# Mutating a minibinder against a gamma-butyrobetaine hydroxylase-like domain

The target is a gamma-butyrobetaine hydroxylase-like N-terminal domain-containing protein from Betaproteobacteria.

Target sequence: MSAAPGRSQASSHRSPQGEGTPVSADAVHPVDIVHHQASGQLDIGWSDGLQASMSSRDLRCACRCAACVKLRRDGLGPTPPATTRMTELHPVGEFGLQLCFDDGHDRGIYPWPYLRELSSTLASEA

Starting binder sequence: SNPPFSYKNMKEEDLKKILIAHIDYLMKSGNLDRILKILKDPDEYAVVSPDGKEVGIDKEIRKQVKKLAKKYGYKEVLKVLDN

Folding the sequences together gives this model.
């Protein structure tokens, strides 16, 4: 029995693919989504070949709810610790994810175009 | 061009559809508590478009949510909407 290269000690979730109706199949969409609970990383494989790994902290900092945008504008945050973990991921129809974090923040809606932009931005920084 | 629907091109109307779809999903999932949190403090659950516009549960969206609540039989949601 091989050690199974895909064998992971993290709790990996296979989310529904972002593949929608045949009409939307040409758009860039996620094809693989894995949440690693221990590390807090969210891994997304995109249909155009981009592979991204984003930390829970970076995703929490990137929240576009009105409260978080106001905090950023005012220079007051959000500044979650590096130990931040997302606790729940919920689909929002076929449009994206709602993410909940261990600080109790549950307002974050992340449309797939936004997650794709974060994937490109965060991958460049890595 | 890549990607064909970049985040920068998302409009307020796109975000309104997403907010309605989110509530529709919560109703299908039976997540009454989260629906009520959103409706009782709608300003806290507004999102911001790429160009800085706040998009929240306004009167138009509340009317659509009311239609969904009637469709799914959510009497407690209807009571909150009739404030």
């Amino acid at each position: 029995m091989s050690a199974a290269p895909g064998r992971s000690q993290a709790s990996s979730h296979r989310s529904p693919q972002g593949e929608g109706t045949p009409v939307s199949a040409d758009a860039v969409h996620p094809v693989d989504i894995v949440h690693h609970q221990a590390s807090g990383q969210l891994d997304i494989g995109w249909s155009d070949g981009l592979q991204a790994s984003m930390s829970s902290r970076d995703l929490r900092c990137a929240c576009r709810c009105a409260a978080c945008v106001k905090l950023r504008r005012d220079g007051l945050g959000p500044t979650p610790p590096a130990t931040t973990r997302m606790t729940e991921l919920h689909p929002v129809g076929e449009f994206g994810l709602q993410l909940c974090f261990d600080d109790g923040h549950d307002r974050g809606i992340y449309p797939w175009p936004y997650l794709r932009e974060l994937s490109s931005t965060l991958a460049s920084e890595a | 061009s890549n990607p064909p629907f970049s985040y920068k091109n998302m409009k307020e109307e796109d975000l309104k559809k997403i907010l309605i779809a989110h509530i529709d999903y919560l109703m299908k999932s039976g997540n009454l508590d989260r629906i009520l949190k959103i409706l009782k403090d709608p300003d806290e659950y507004a999102v911001v478009s790429p160009d800085g516009k706040e998009v929240g549960i306004d009167k138009e969206i509340r009317k659509q949510v009311k239609k969904l609540a009637k469709k799914y039989g959510y009497k407690e949601v209807l009571k909150v909407l009739d404030n």

All structures and changes in binding described here are predictions, not measurements.

## The first strand and second helix

With serine 49 changed to aspartate, the binder is predicted to bind far less tightly than the starting design. Both residues form a backbone hydrogen bond to the target's Arg64, but the binder's neighboring Val48 loses part of its hydrogen bonding to that arginine. A negative charge near arginine looks attractive, yet here it may disturb the alignment of the strand.

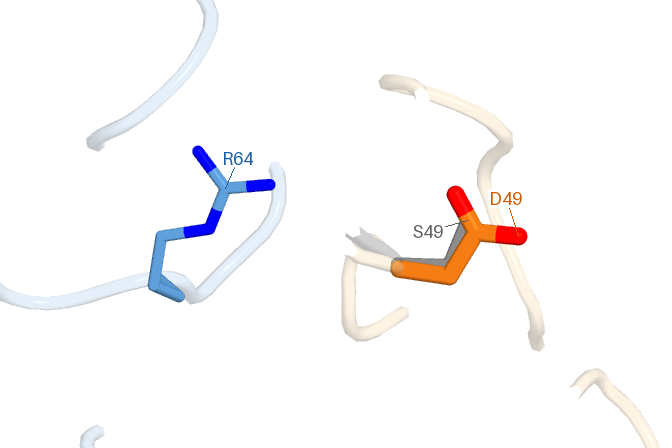
Serine 49 to aspartate beside the target's Arg64, with the old side chain gray, the new one orange and the target blue. Dashes in these pictures mark polar contacts in a single prediction; a bond that most other predictions lack is treated as absent in the text.

Mutating arginine 34 to leucine and glutamate 54 to lysine is predicted to impair binding. On the binder's second helix, Arg34 forms a salt bridge with the target's Glu88, whereas Leu34 only grazes the target's Gln98 and Asp106. Binder position 54, on the second strand, rests against the target's Ala66 either way. The lost charge pair is a plausible cause, though either mutation could contribute.

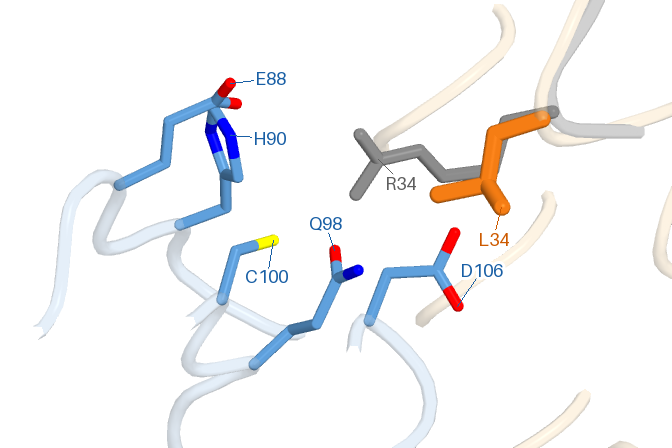
Arginine 34 to leucine, with the target's Glu88, Gln98 and Asp106.

In predicted binding, the lysine 37 to tyrosine mutant is severely impaired. Lys37, on the same binder helix, pairs with the target's Asp106, and the mutant cannot be placed reliably on the target. A neutral ring is probably a poor substitute for a flexible, positive side chain beside this carboxylate.

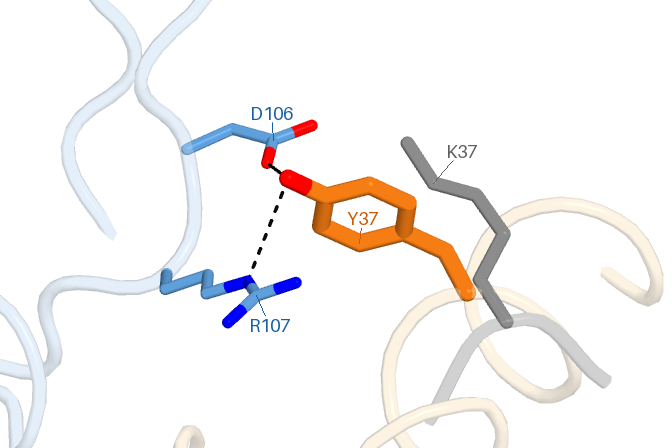
Lysine 37 to tyrosine, with the target's Asp106 and Arg107.

## The N-terminal loop

Where tyrosine 7 becomes phenylalanine, the binder's computed affinity slips. Tyr7 hydrogen-bonds to the target's Arg64 and lies against its Pro113, Tyr114 and Glu117. Phenylalanine occupies much the same site but loses the hydrogen bond and the contact with Glu117, which suggests that the hydroxyl group matters.

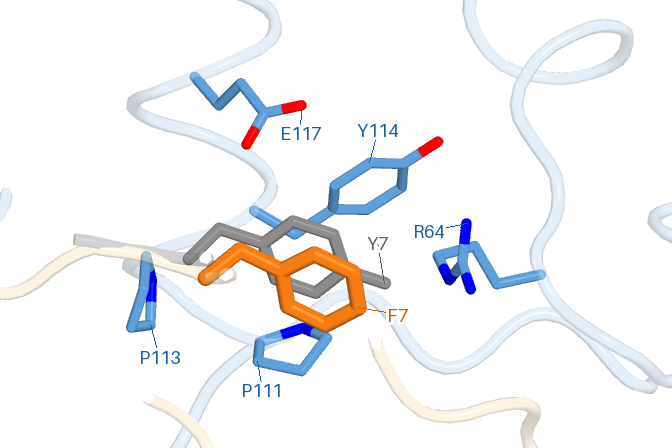
Tyrosine 7 to phenylalanine, with the target's Arg64, Pro113, Tyr114 and Glu117.

Against the target, the serine 6 to valine mutant is predicted to perform far worse than the best design so far, still the starting sequence. The binder's Ser6 only brushes the target's Pro113, and the mutant has no dependable bound arrangement. The contacts do not explain so large a loss.

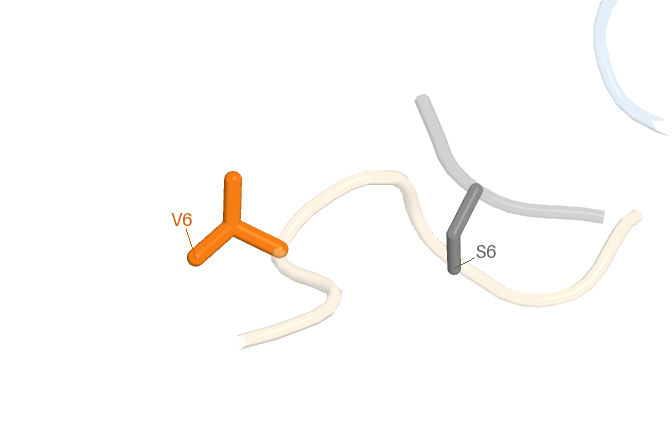
Serine 6 to valine, with the mutant laid onto the earlier design's pose.

## The central loop and its flanking strand and helix

With aspartate 43 changed to tryptophan and valine 48 to alanine, the binder is expected to bind much less tightly. Its Asp43 scarcely reaches the target, but its Val48 makes backbone hydrogen bonds with the target's Arg64 and nestles against that residue, Ala66 and Val69. The mutant's placement is uncertain. Reduced packing on the strand, added bulk in the loop, or both could be responsible.

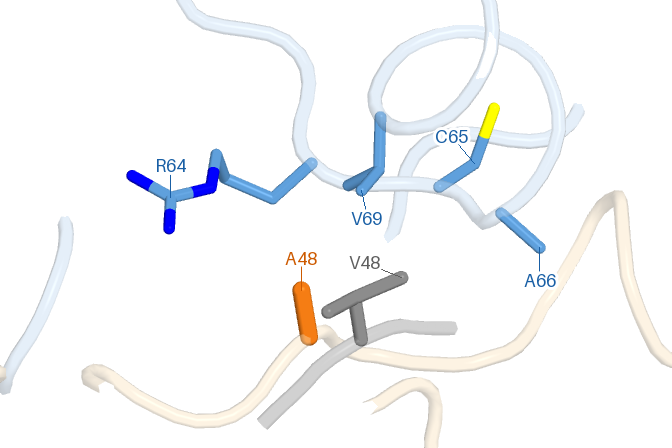
Valine 48 to alanine, with the target's Arg64, Cys65, Ala66 and Val69.

Mutating tyrosine 45 to asparagine is predicted to impair binding greatly. From the binder's central loop, Tyr45 hydrogen-bonds to the target's Asp106 and leans on its Arg107. No reliable complex emerges for the mutant. Asparagine can form hydrogen bonds, but presumably lacks the reach and broad face needed here.

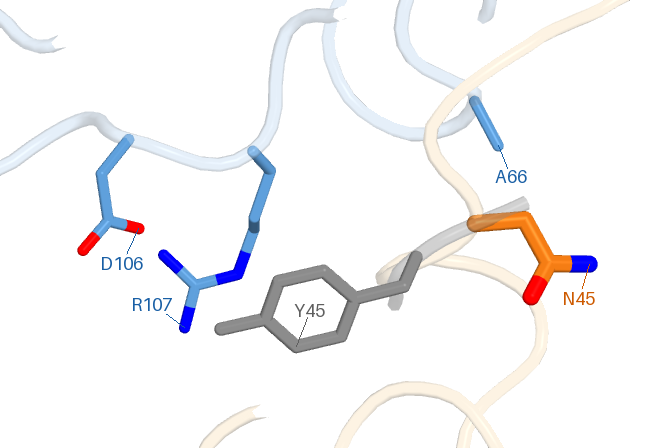
Tyrosine 45 to asparagine, with the target's Ala66, Asp106 and Arg107.

Modelled binding of the arginine 34 to valine mutant is sharply impaired. The salt bridge to the target's Glu88 disappears, and valine makes no lasting contact in its place. A new hydrogen bond between the binder's His22 and the target's Gln98 does not compensate. Together with the leucine mutant, this suggests that shorter, nonpolar side chains suit the position poorly.

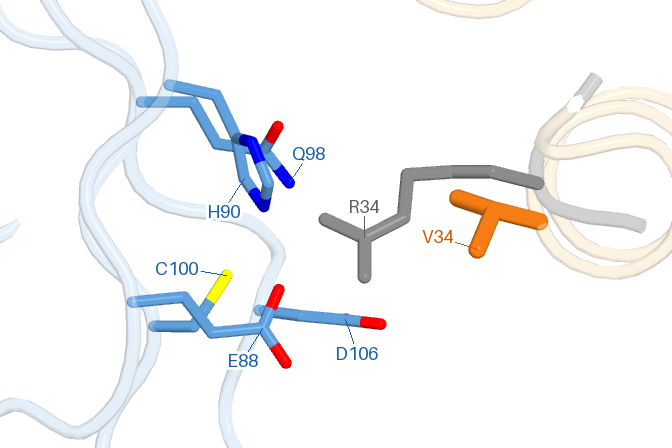
Arginine 34 to valine, with the target's Glu88, Gln98 and Asp106.

## The loops and the first helix

Where proline 3 becomes leucine, the binder's predicted affinity climbs. Pro3 has no persistent contact with the target, whereas Leu3 reaches the target's Phe95 and Pro113, probably burying more of their nonpolar surface. This mutant becomes the best design so far, and Leu3 is carried forward.

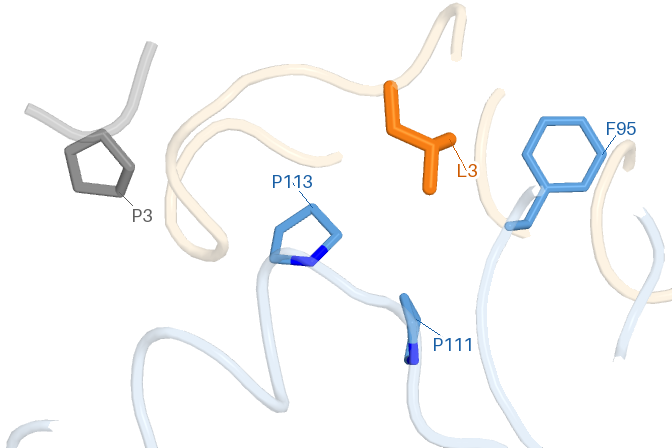
Proline 3 to leucine near the target's Phe95, Pro111 and Pro113, with the old binder laid onto the new pose.

The aspartate 51 to serine mutant is expected to perform about on par with the best design so far. Neither residue at this binder loop position stays in touch with the target, so the charge seems to matter little. Asp51 is retained.

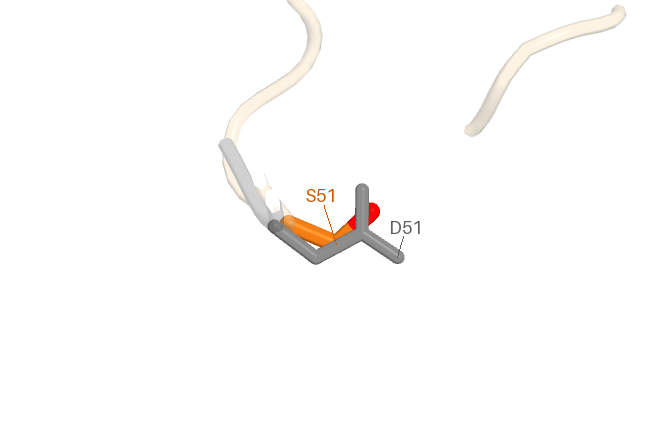
Aspartate 51 to serine, with no target residue close enough to draw.

With tyrosine 7 changed to histidine, the binder is predicted to bind far less tightly. Tyrosine spans the target's Arg64, Pro113, Tyr114 and Glu117, while the mutant's position is unresolved. Histidine's smaller ring may be unable to cover this surface or reach the arginine.

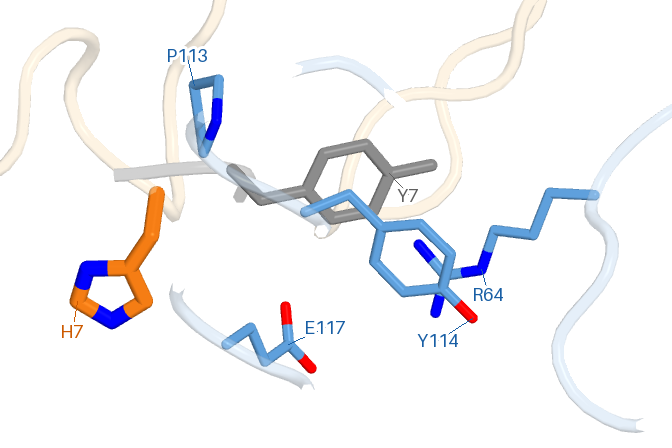
Tyrosine 7 to histidine, with the target's Arg64, Pro113, Tyr114 and Glu117.

Mutating tyrosine 45 to valine strongly impairs computed binding. The mutant cannot be positioned with confidence, but valine has neither a hydroxyl for the target's Asp106 nor a ring to lay against its Arg107. Small polar and small nonpolar replacements both fare badly, pointing to a need for tyrosine's size and shape.

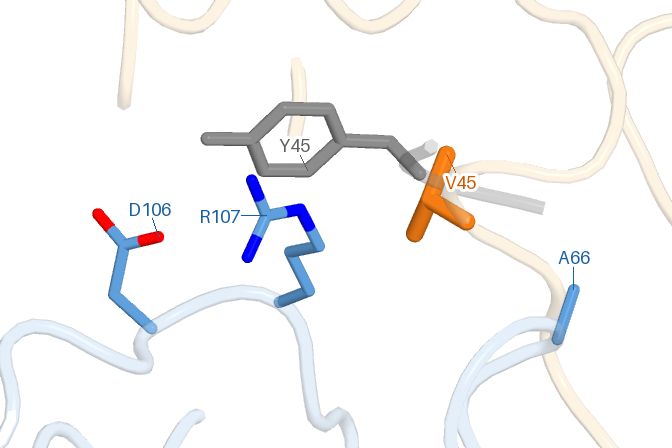
Tyrosine 45 to valine, with the target's Ala66, Asp106 and Arg107.

In predicted binding, the mutant combining isoleucine 18 to proline with glutamate 54 to methionine is badly impaired. Ile18, in the binder's first helix, sits against the target's Phe95 and Pro111, and the binder's Glu54 touches the target's Ala66. The new contacts are uncertain. Proline lacks the amide hydrogen used in helical hydrogen bonding, making it the likelier culprit, although its effect is not isolated.

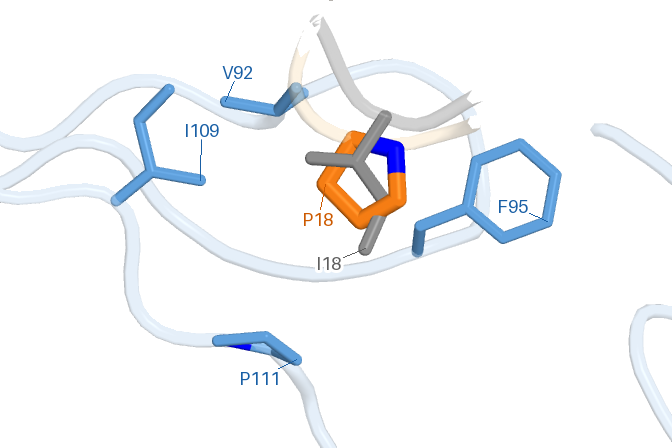
Isoleucine 18 to proline, with the target's Val92, Phe95, Ile109 and Pro111.

Where tyrosine 7 becomes asparagine and glutamate 54 becomes aspartate, expected affinity falls steeply. Both binder side chains shorten, and no trustworthy complex results. Losing tyrosine's hold on the target's Arg64 and the surface around its Tyr114 would fit the other mutations at position 7, but aspartate may share the blame.

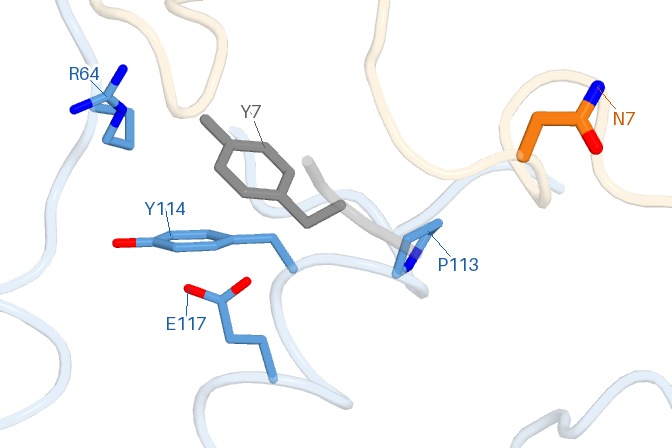
Tyrosine 7 to asparagine near the target's Arg64, Pro113, Tyr114 and Glu117, with the mutant laid onto the earlier design's pose.

Against the target, the proline 50 to tyrosine mutant is predicted to perform much worse than the best design so far. The binder's Pro50 makes only glancing contact with the target's Arg64, and the mutant has no clear placement. Lost contacts explain little, though proline may shape the loop or tyrosine may crowd it.

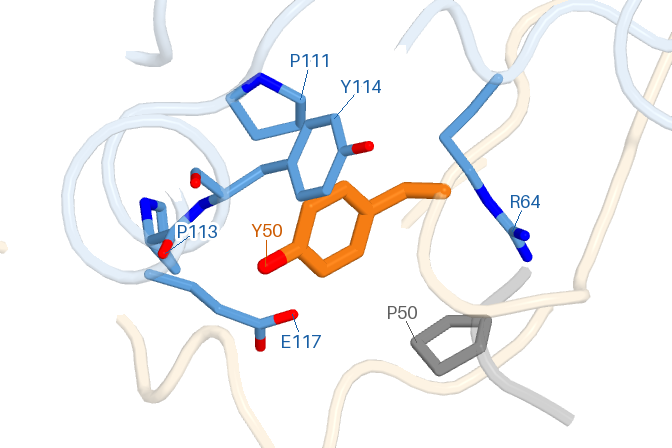
Proline 50 to tyrosine near the target's Arg64, Pro113 and Tyr114, with the mutant laid onto the earlier design's pose.

## The target surface around Ile109, Arg107 and Phe95

With valine 47 changed to leucine, the binder is predicted to bind more tightly. Val47, on its first strand, only skims the target, while the longer leucine settles against the target's Cys65 and Ile109. The binder's Ile18 also gains contact with Ile109, and its Arg34 trades the salt bridge with the target's Glu88 for packing against the target's Asp106. Better nonpolar filling seems to outweigh any cost of that trade, and Leu47 is carried forward.

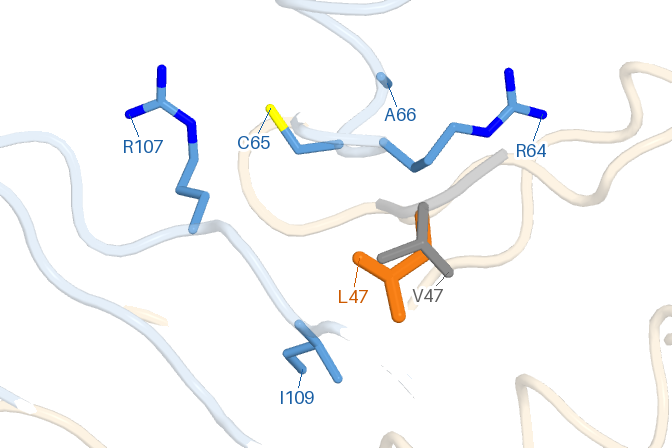
Valine 47 to leucine, with the target's Arg64, Cys65, Ala66 and Ile109.

Mutating lysine 17 to glutamate and glutamate 44 to histidine is expected to impair binding. Binder position 17, in the first helix, touches the target's Phe95 before and after. In the central loop, Glu44 forms a salt bridge with the target's Arg107, which histidine replaces with a hydrogen bond while keeping the packing. This may explain the decline, which occurs even though the binder's Arg34 regains its salt bridge, but the charge reversal at position 17 could also matter.

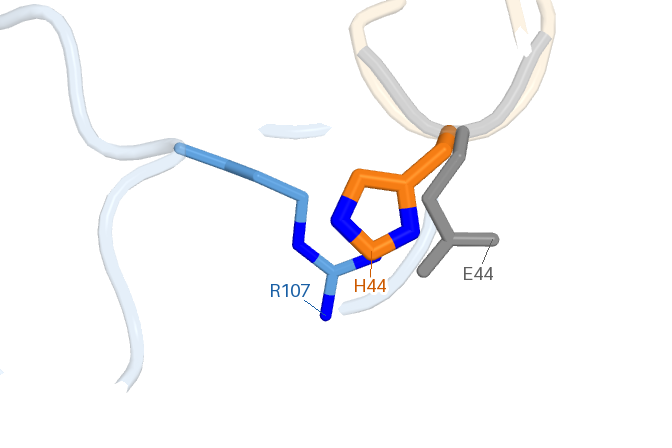
Glutamate 44 to histidine, with the target's Arg107.

Modelled binding of the mutant combining leucine 19 to lysine with tyrosine 25 to isoleucine is improved. In the binder's first helix, position 19 gives up a faint contact with the target's Ile109. Tyr25 hydrogen-bonds to the target's His90 and rests on it and Pro91, whereas Ile25 meets the target's Val92 instead.

The binder's His22 gains packing with that valine and a hydrogen bond to the target's Gln98, and the binder's Arg34 returns from the target's Asp106 to its Glu88. Meanwhile, the binder's Ala21 and Glu54 lose touch with the target's Val92 and Ala66, respectively. The helix may sit better overall, but neither mutation can be credited alone. Both are carried forward.

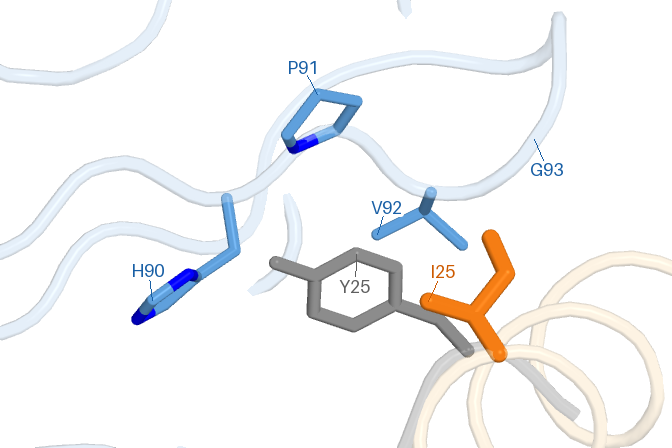
Tyrosine 25 to isoleucine, with the target's His90, Pro91, Val92 and Gly93.

Where leucine 3 becomes serine, the binder's predicted affinity slips. The small, polar serine does not maintain leucine's contacts with the target's Phe95 and Pro113. Like the original proline, it probably leaves that nonpolar patch less covered, and Leu3 stays.

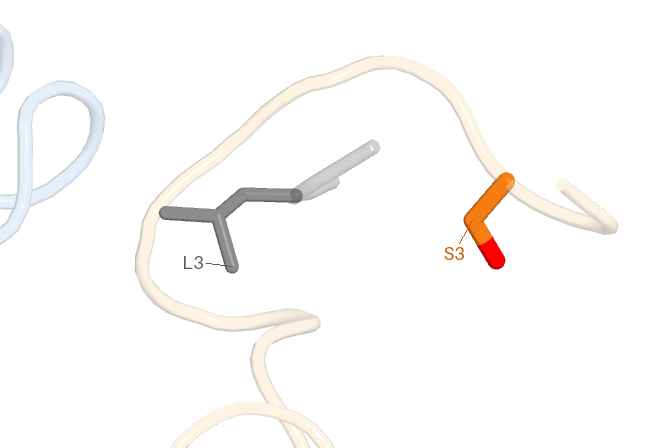
Leucine 3 to serine, with the old binder laid onto the new pose.

## The whole interface

The best design overall carries proline 3 to leucine, leucine 19 to lysine, tyrosine 25 to isoleucine and valine 47 to leucine. It is predicted to bind far better than the starting design, and its interface is modelled with confidence.

Final binder sequence: SNLPFSYKNMKEEDLKKIKIAHIDILMKSGNLDRILKILKDPDEYALVSPDGKEVGIDKEIRKQVKKLAKKYGYKEVLKVLDN

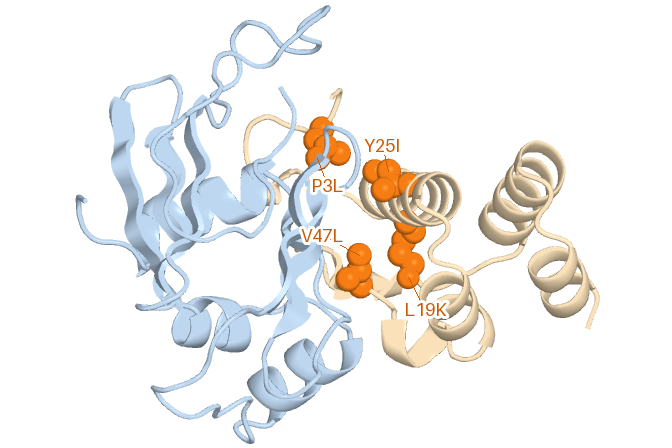
The final complex, with the target pale blue, the binder pale orange and the side chains that differ from the start as orange spheres.

The predictions favor a binder that covers the target's Val92, Phe95, Ile109, Pro111 and Pro113 with nonpolar side chains. The binder's Leu3 and Leu47 each help individually, and its Met10, Ile18 and Ile25 share this surface, although Ile25 is tested only alongside Lys19.

Around that surface, they favor tyrosines at binder positions 7 and 45, which combine ring packing with hydrogen bonds to the target's Arg64 and Asp106. They also favor complementary charges, with the binder's Arg34 and Lys37 facing the target's Glu88 and Asp106 and, less certainly, its Glu44 facing the target's Arg107. Binder residues 46 to 49 are best kept in position for backbone hydrogen bonds with the target's Arg64 and Ala66.

The predictions disfavor shrinking the tyrosines at binder positions 7 and 45, removing those charges, or placing aspartate at position 49, and probably also proline within the first helix. Even the binder's Ser6 and Pro50, which hardly meet the target, call for caution, since slight contact does not make a position free to change.